# Minibinder mutations against a DUF488 protein

The target was a DUF488 domain-containing protein from Ktedonobacterales.

Target sequence: MSGRVYLLGYAAPGAAGQLEQWMADTSVVLVDIRLAARSRWMREWNKGWLVKRWGDRYVHESRLGNVNYQDRRQPIAICDLPGGLAVVTDLLSQDRSVVLLCACADESLCHRRVVAEALASLET

Starting binder sequence: QRKKKGMTQEEYNKEQLEIMKEAMKENGVSLRVRTSKGAAGSVIEVRQRRDPRRFRRFLRRLRRRRQ

The two are predicted to dock like this:
């Protein structure tokens, strides 16, 4: 078993094109790790639009969301990190790859970095 | 397991992640992880060194214990 986890912030330039490139492989699943799967300014990143485009290859995994997403002064705090990681690792165990989706352009400032680091920590 | 009163979300997640890693070891689950840089950011490659069915059985057991 092997699979890849890609990280995507939809505010980054070219995000939609990059997503289409990854999703061309039908084994890839879009896992939305926003606490709230909604964008005020970019409607194509709202859950309804993503479900319409990708169907069952789109999963909203709010357990991997940042509970403090509305207040940047607060530290990143993942809602249920082990619960959400279990979903991601289950997909990988089925020989699927995953795109972790959040909003921020900069990975280093985003909770997707925290999720990625936690996933990497599972190495034995 | 339920979050204890006074525990931060970060402290709870860290504790629960350690429990998950311990359970992986107890169930003979072995993962190899490599992080690299891709076009849009980090890419994490995950390989299970052992039978994937063992990993799926572990995930089913873990899910039961959390419910």
């Amino acid at each position: 078993m092997s699979g890849r986890v890609y990280l995507l912030g939809y505010a980054a330039p070219g995000a939609a094109g990059q997503l289409e490139q990854w999703m061309a492989d039908t084994s890839v699943v879009l896992v939305d790790i926003r606490l709230a799967a909604r964008s005020r300014w970019m409607r194509e990143w709202n859950k309804g639009w993503l479900v319409k485009r990708w169907g069952d290859r789109y999963v909203h995994e709010s357990r991997l969301g940042n509970v403090n997403y509305q207040d940047r002064r607060q530290p990143i705090a993942i809602c249920d990190l082990p619960g959400g990681l279990a979903v991601v690792t289950d997909l990988l165990s089925q020989d699927r790859s995953v795109v972790l989706l959040c909003a921020c352009a900069d990975e280093s400032l985003c909770h997707r970095r925290v999720v990625a680091e936690a996933l990497a920590s599972l190495e034995t | 397991q339920r979050k204890k009163k006074g525990m931060t979300q970060e402290e709870y997640n860290k504790e629960q992640l350690e429990i998950m890693k311990e359970a992986m070891k107890e169930n003979g689950v072995s993962l190899r992880v490599r992080t690299s840089k891709g076009a849009a950011g980090s890419v994490i490659e995950v390989r299970q060194r052992r039978d994937p069915r063992r990993f799926r059985r572990f995930l089913r057991r873990l899910r039961r214990r959390r419910q």

All structures and binding effects here were predicted computationally, not measured.

## Trial 1: lysine 21 to glutamate, arginine 66 to glutamine

Against the starting sequence, this pair likely lost on predicted binding. Binder Lys21 had rested on target Leu122, and binder Arg66 had formed a salt bridge with target Asp80. Both replacements only grazed the target, so either could have been responsible.

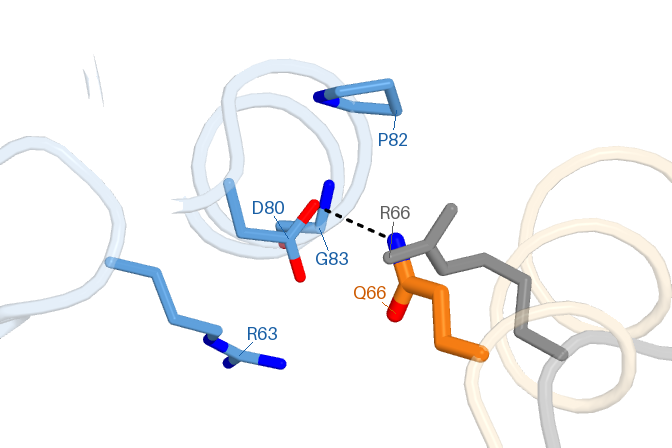
Arginine 66 (gray) to glutamine (orange), with target Arg63, Asp80, Pro82 and Gly83 (blue). Throughout, dashed lines are the polar contacts of just the one model drawn; only those that persist from model to model count as bonds in the text.

## Trial 2: leucine 17 to phenylalanine, valine 29 to alanine

Compared with the parent sequence (the best design so far), these mutations were predicted to reduce affinity sharply. The new ring pressed against target Leu81, Leu85 and Leu122, which leucine had only brushed, but binder Asn13 and Lys21 lost contacts. Its bulk may have displaced the binder's first helix.

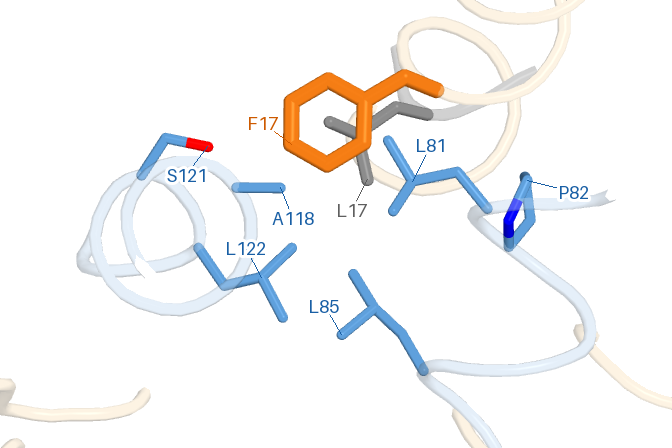
Leucine 17 to phenylalanine, among target Leu81, Leu85, Ala118 and Leu122.

## Trial 3: glutamine 48 to isoleucine, arginine 50 to alanine

The computed verdict was an improved binder, and both mutations were carried forward. Binder Ile48 kept the backbone hydrogen bond to target Met1 and added packing against target Leu92 and Ser93, suggesting that this patch suited a nonpolar side chain. Binder position 50 made little contact before or after.

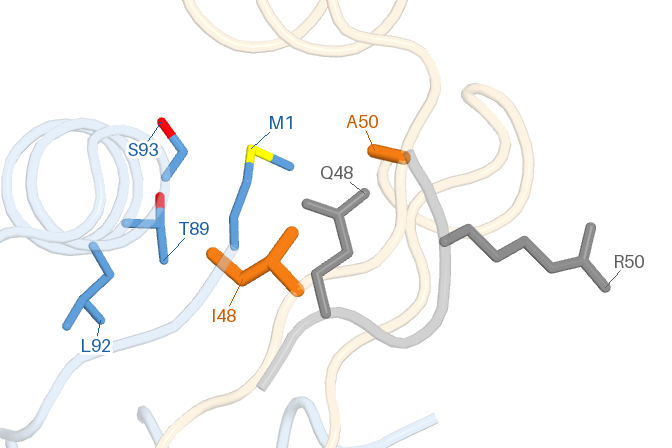
Glutamine 48 to isoleucine and arginine 50 to alanine, near target Met1, Leu92 and Ser93.

## Trial 4: isoleucine 48 to methionine, arginine 63 to serine

With these mutations, the target was expected to find the binder an unchanged partner, and the parent sequence stayed. Methionine, also nonpolar, reached target Thr89 in place of Leu92. Binder position 63 lost its salt bridge to target Asp90 without evident net cost.

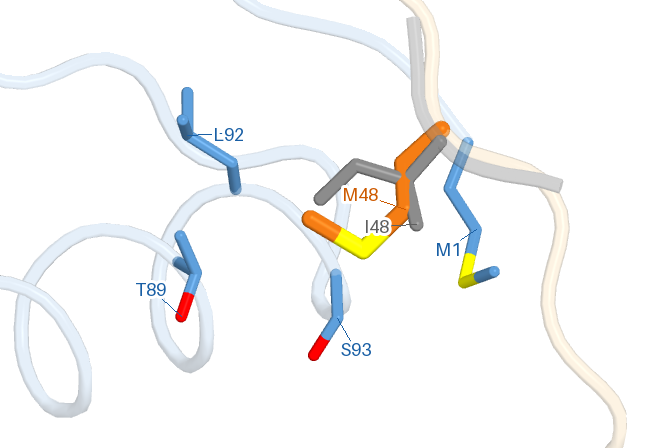
Isoleucine 48 to methionine, beside target Met1, Thr89, Leu92 and Ser93.

## Trial 5: glutamine 9 to leucine, serine 30 to aspartate

This pair likely beat the parent sequence on modelled binding and was adopted. Where glutamine had lain against target Ala77, leucine also reached Val67 and Ile78, plausibly covering more hydrophobic surface. Binder Asn13 regained hydrogen bonds lost in trial 3, while Asp30, like serine, hydrogen-bonded to target Thr124.

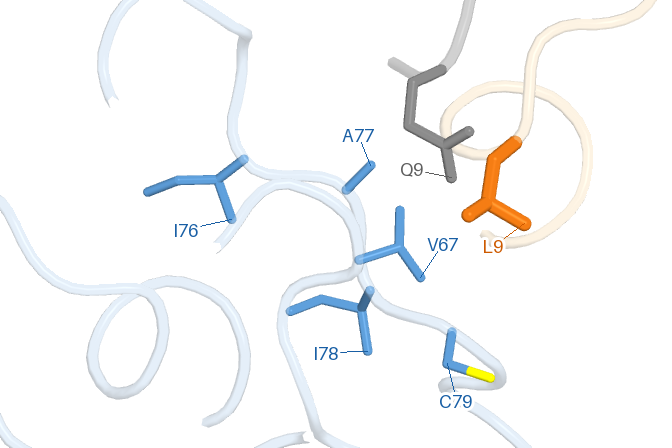
Glutamine 9 to leucine, with target Val67, Ala77 and Ile78.

## Trial 6: asparagine 13 to aspartate, alanine 50 to serine

Predicted affinity fell below that of the parent sequence. Binder Asn13 had hydrogen-bonded to the backbone of target Ile78 and Leu81. Aspartate lost both bonds, probably because its carboxylate cannot donate them as an amide can. Binder position 50 still only skimmed target Met1.

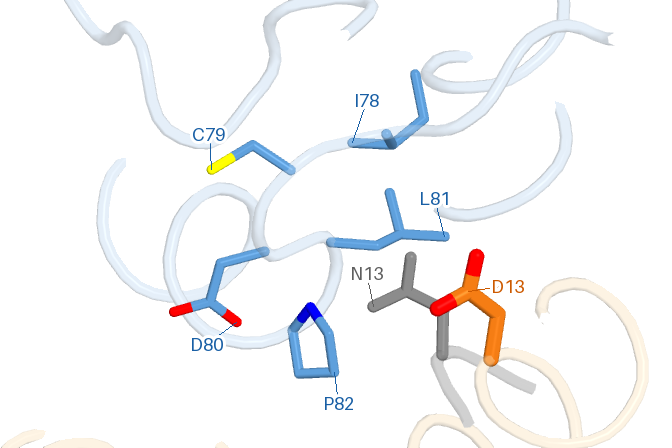
Asparagine 13 to aspartate, beside target Ile78 through Pro82.

## Trial 7: isoleucine 44 to alanine, leucine 62 to phenylalanine

The prediction was an equivalent binder, and neither mutation was kept. Binder Ala44 gave up packing against target Leu7 and Ala116 but retained its backbone bond to target Val5. Binder Phe62 settled onto target Pro82, possibly compensating.

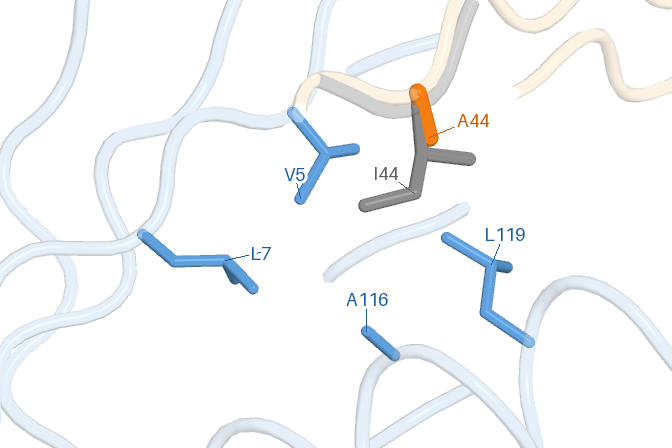
Isoleucine 44 to alanine, with target Val5, Leu7 and Ala116.

## Trial 8: leucine 17 to valine, arginine 66 to glycine

The target was expected to hold this variant about as tightly as the parent sequence, which was retained. Valine kept contact with target Leu81 but lost Pro82 and Ala118. Glycine removed the salt bridge to target Asp80, suggesting that this charge pair was dispensable.

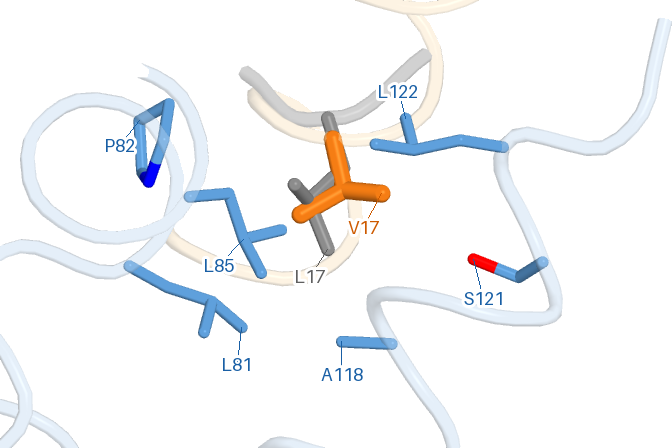
Leucine 17 to valine, near target Leu81, Pro82 and Ala118.

## Trial 9: asparagine 13 to glycine, methionine 20 to lysine

Against the parent sequence, these mutations likely lost on computed binding. Glycine had no side chain to bond with the backbone of target Ile78 and Leu81. Lysine still met target Pro82 but lost Leu122, and brought charge to a nonpolar surface. Either change could have hurt.

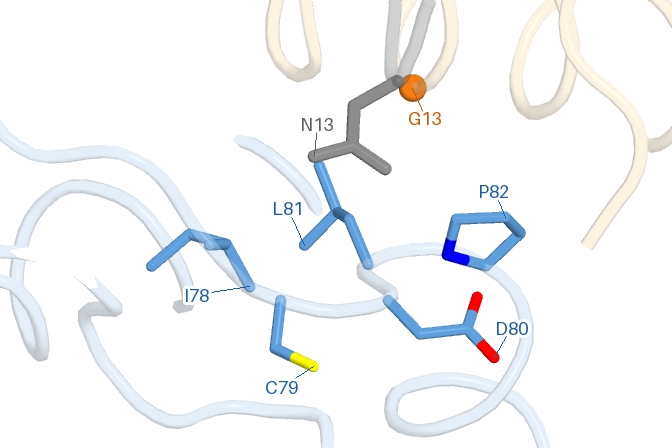
Asparagine 13 to glycine, beside target Ile78 through Pro82.

## Trial 10: glycine 41 to asparagine, phenylalanine 55 to tyrosine

This pair was predicted to reduce affinity relative to the parent sequence. Tyrosine exchanged packing against target Thr89 for a hydrogen bond. Next to the new asparagine, binder Ala40 came away from target Gln18 and Trp22, so replacing the flexible glycine may have disturbed the adjoining loop.

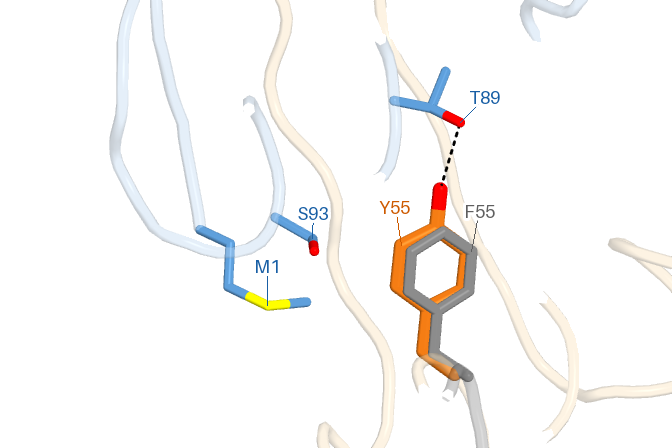
Phenylalanine 55 to tyrosine, with target Met1, Thr89 and Ser93.

## Trial 11: leucine 31 to phenylalanine, phenylalanine 55 to tryptophan

The modelled verdict was an equivalent binder, leaving the parent sequence in place. Binder Phe31 added packing against target Thr89, Leu119 and Leu122, and the tryptophan hydrogen-bonded to target Ser93. Losses elsewhere, including binder Val46 against target Leu119, may have offset these gains.

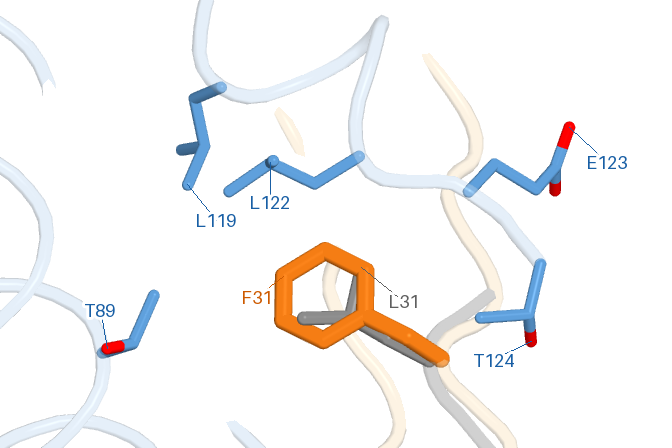
Leucine 31 to phenylalanine, near target Thr89, Leu119 and Leu122.

## Trial 12: methionine 24 to glycine, isoleucine 48 to valine

The target was expected to find this variant a looser partner than the parent sequence. Glycine gave up methionine's contacts with target Leu122 and Thr124 and may have destabilized the binder's helix. The shorter valine kept its backbone bond but no longer nestled against target Met1 or Leu92.

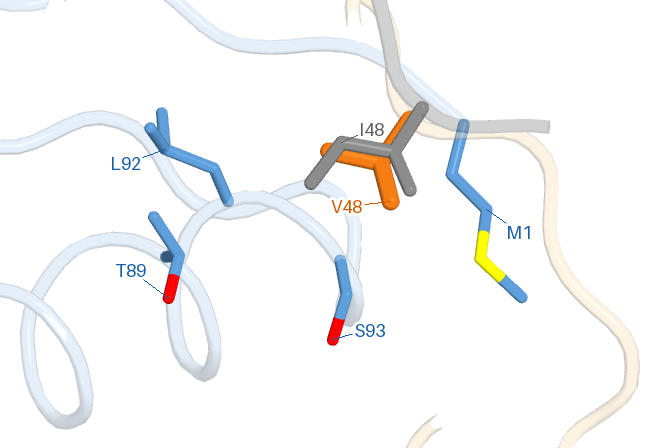
Isoleucine 48 to valine, beside target Met1, Leu92 and Ser93.

## Trial 13: leucine 9 to isoleucine, isoleucine 44 to glycine

These mutations likely lost heavily to the parent sequence on predicted binding. Binder Ile9 kept target Val67 but lost Ala77 and Ile78. Unlike alanine earlier, binder Gly44 lost the backbone bond to target Val5, perhaps because glycine's flexibility loosened the strand pairing.

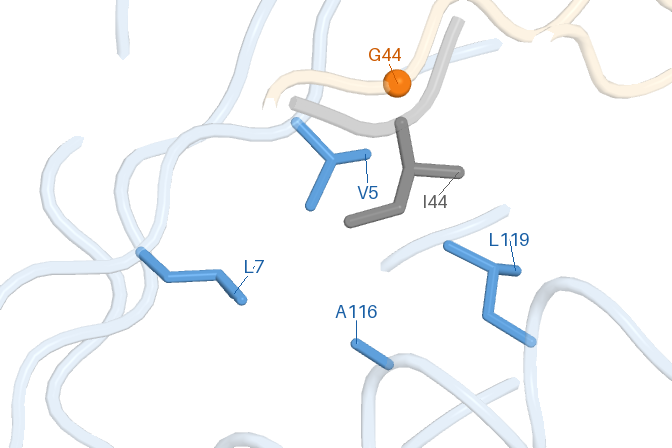
Isoleucine 44 to glycine, with target Val5, Leu7 and Ala116.

## Trial 14: aspartate 30 to serine, arginine 66 to leucine

This pair was predicted to enhance affinity over the parent sequence and was carried forward. Leucine dropped the salt bridge to target Asp80 but stayed against Pro82, while the restored serine rested on target Thr124. New nonpolar contacts, including binder Met20 with target Leu85 and binder Leu31 with target Leu122, may have helped.

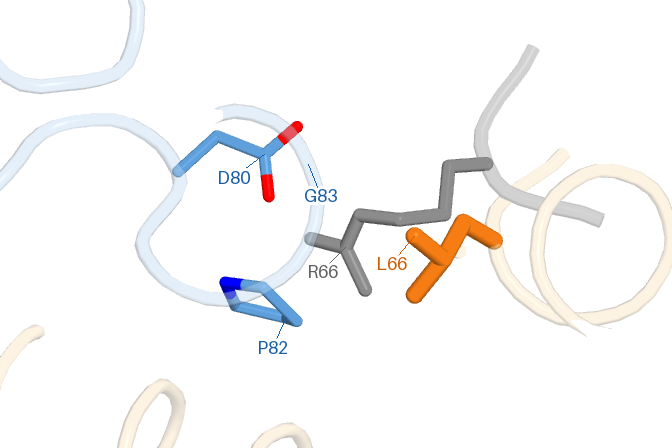
Arginine 66 to leucine, near target Asp80, Pro82 and Gly83.

## Trial 15: leucine 31 to histidine, aspartate 51 to valine

The computed verdict against the new parent sequence was an impaired binder. Histidine added hydrogen bonds to the backbone of target Leu122 and Glu123. However, binder Ile48, three residues from the new valine, lost its backbone bond and packing with target Met1, which may have mattered more.

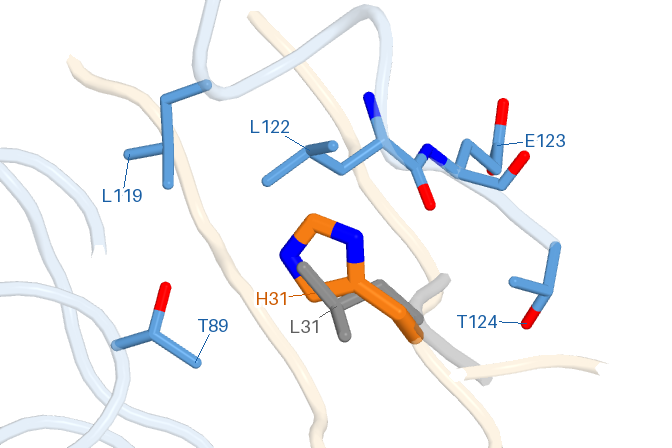
Leucine 31 to histidine, with target Leu119, Leu122, Glu123 and Thr124.

## Trial 16: valine 33 to alanine, leucine 66 to lysine

These mutations were expected to make a looser partner than the parent sequence. Alanine kept its backbone hydrogen bond to target Glu123 but stopped packing against that residue, and lysine left target Pro82. Reduced packing at either site could explain the result.

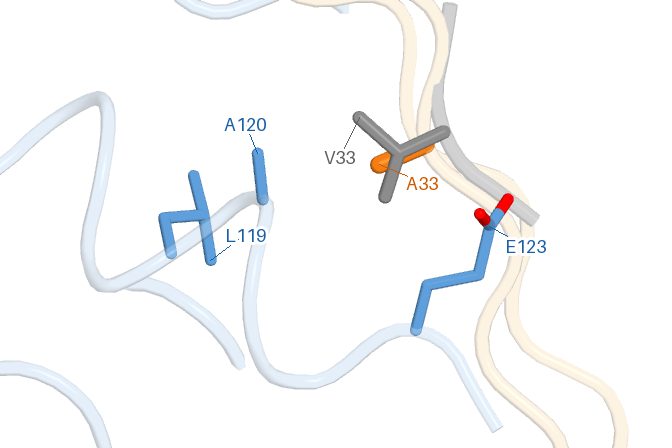
Valine 33 to alanine, beside target Leu119, Ala120 and Glu123.

## Trial 17: arginine 32 to histidine, valine 33 to proline

This pair likely tied with the parent sequence on predicted binding and was not adopted. Proline, lacking an amide hydrogen, lost the hydrogen bond to target Glu123 but still lay against it and target Ala120. Packing therefore seemed more important here than that bond. Binder position 32 remained peripheral.

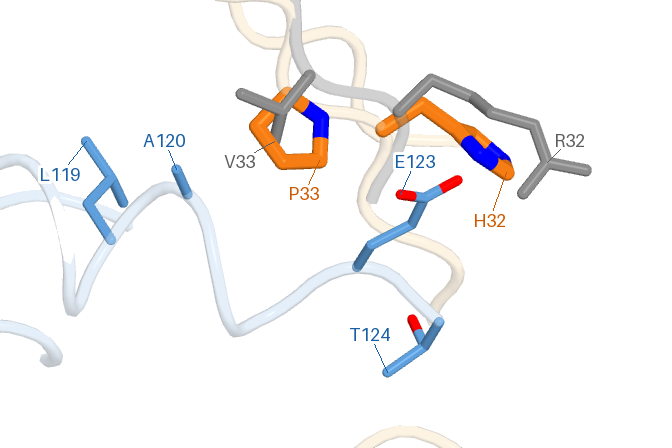
Valine 33 to proline and arginine 32 to histidine, near target Ala120, Glu123 and Thr124.

## Trial 18: methionine 20 to arginine, alanine 50 to tyrosine

Compared with the parent sequence, these mutations were predicted to reduce affinity greatly. Methionine had fitted among target Pro82, Leu85 and Leu122, whereas arginine turned to target Ala86 and Thr89. As with lysine, charge probably suited this hydrophobic site poorly. The tyrosine made only glancing contact.

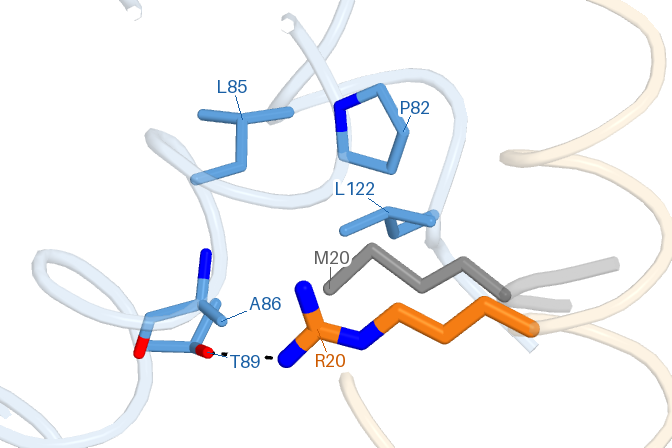
Methionine 20 to arginine, among target Pro82, Leu85, Ala86, Thr89 and Leu122.

## Final design

The best design came from trial 14, with a confidently modelled interface and far better predicted binding than the start. It carried glutamine 9 to leucine, glutamine 48 to isoleucine, arginine 50 to alanine and arginine 66 to leucine.

Final sequence: QRKKKGMTLEEYNKEQLEIMKEAMKENGVSLRVRTSKGAAGSVIEVRIRADPRRFRRFLRRLRRRLQ

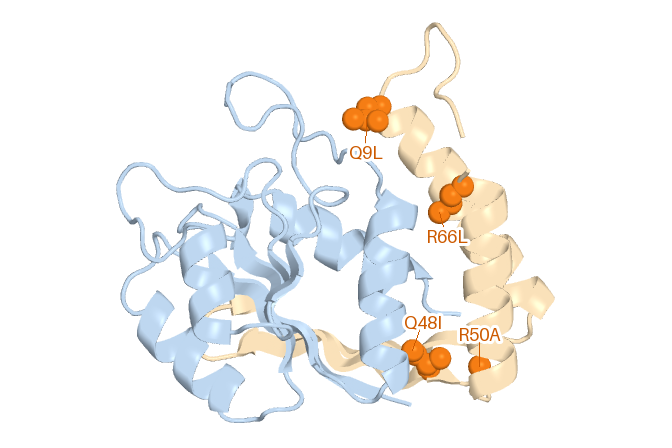
The final complex, with the target pale blue, the binder pale orange and mutated side chains as orange spheres.

## What the predictions favored

Because mutations came in pairs, single-position preferences remained inferences. The predictions favored nonpolar binder side chains: leucine at 9 against target Val67, Ala77 and Ile78, methionines at 20 and 24 around target Leu122, and isoleucine or methionine at 48 beside target Met1. Valine or proline suited binder position 33, and leucine suited 66.

The favored polar contacts largely involved backbone, with binder Asn13 bonding to target Ile78 and Leu81, and binder positions 44, 46 and 48 pairing with target Val5, Gly3 and Met1. Salt bridges to target Asp80 and Asp90 appeared optional. The predictions argued against giving the binder positive charge at 20, a bulky ring at 17, aspartate at 13, or glycine at 13, 24 or 44.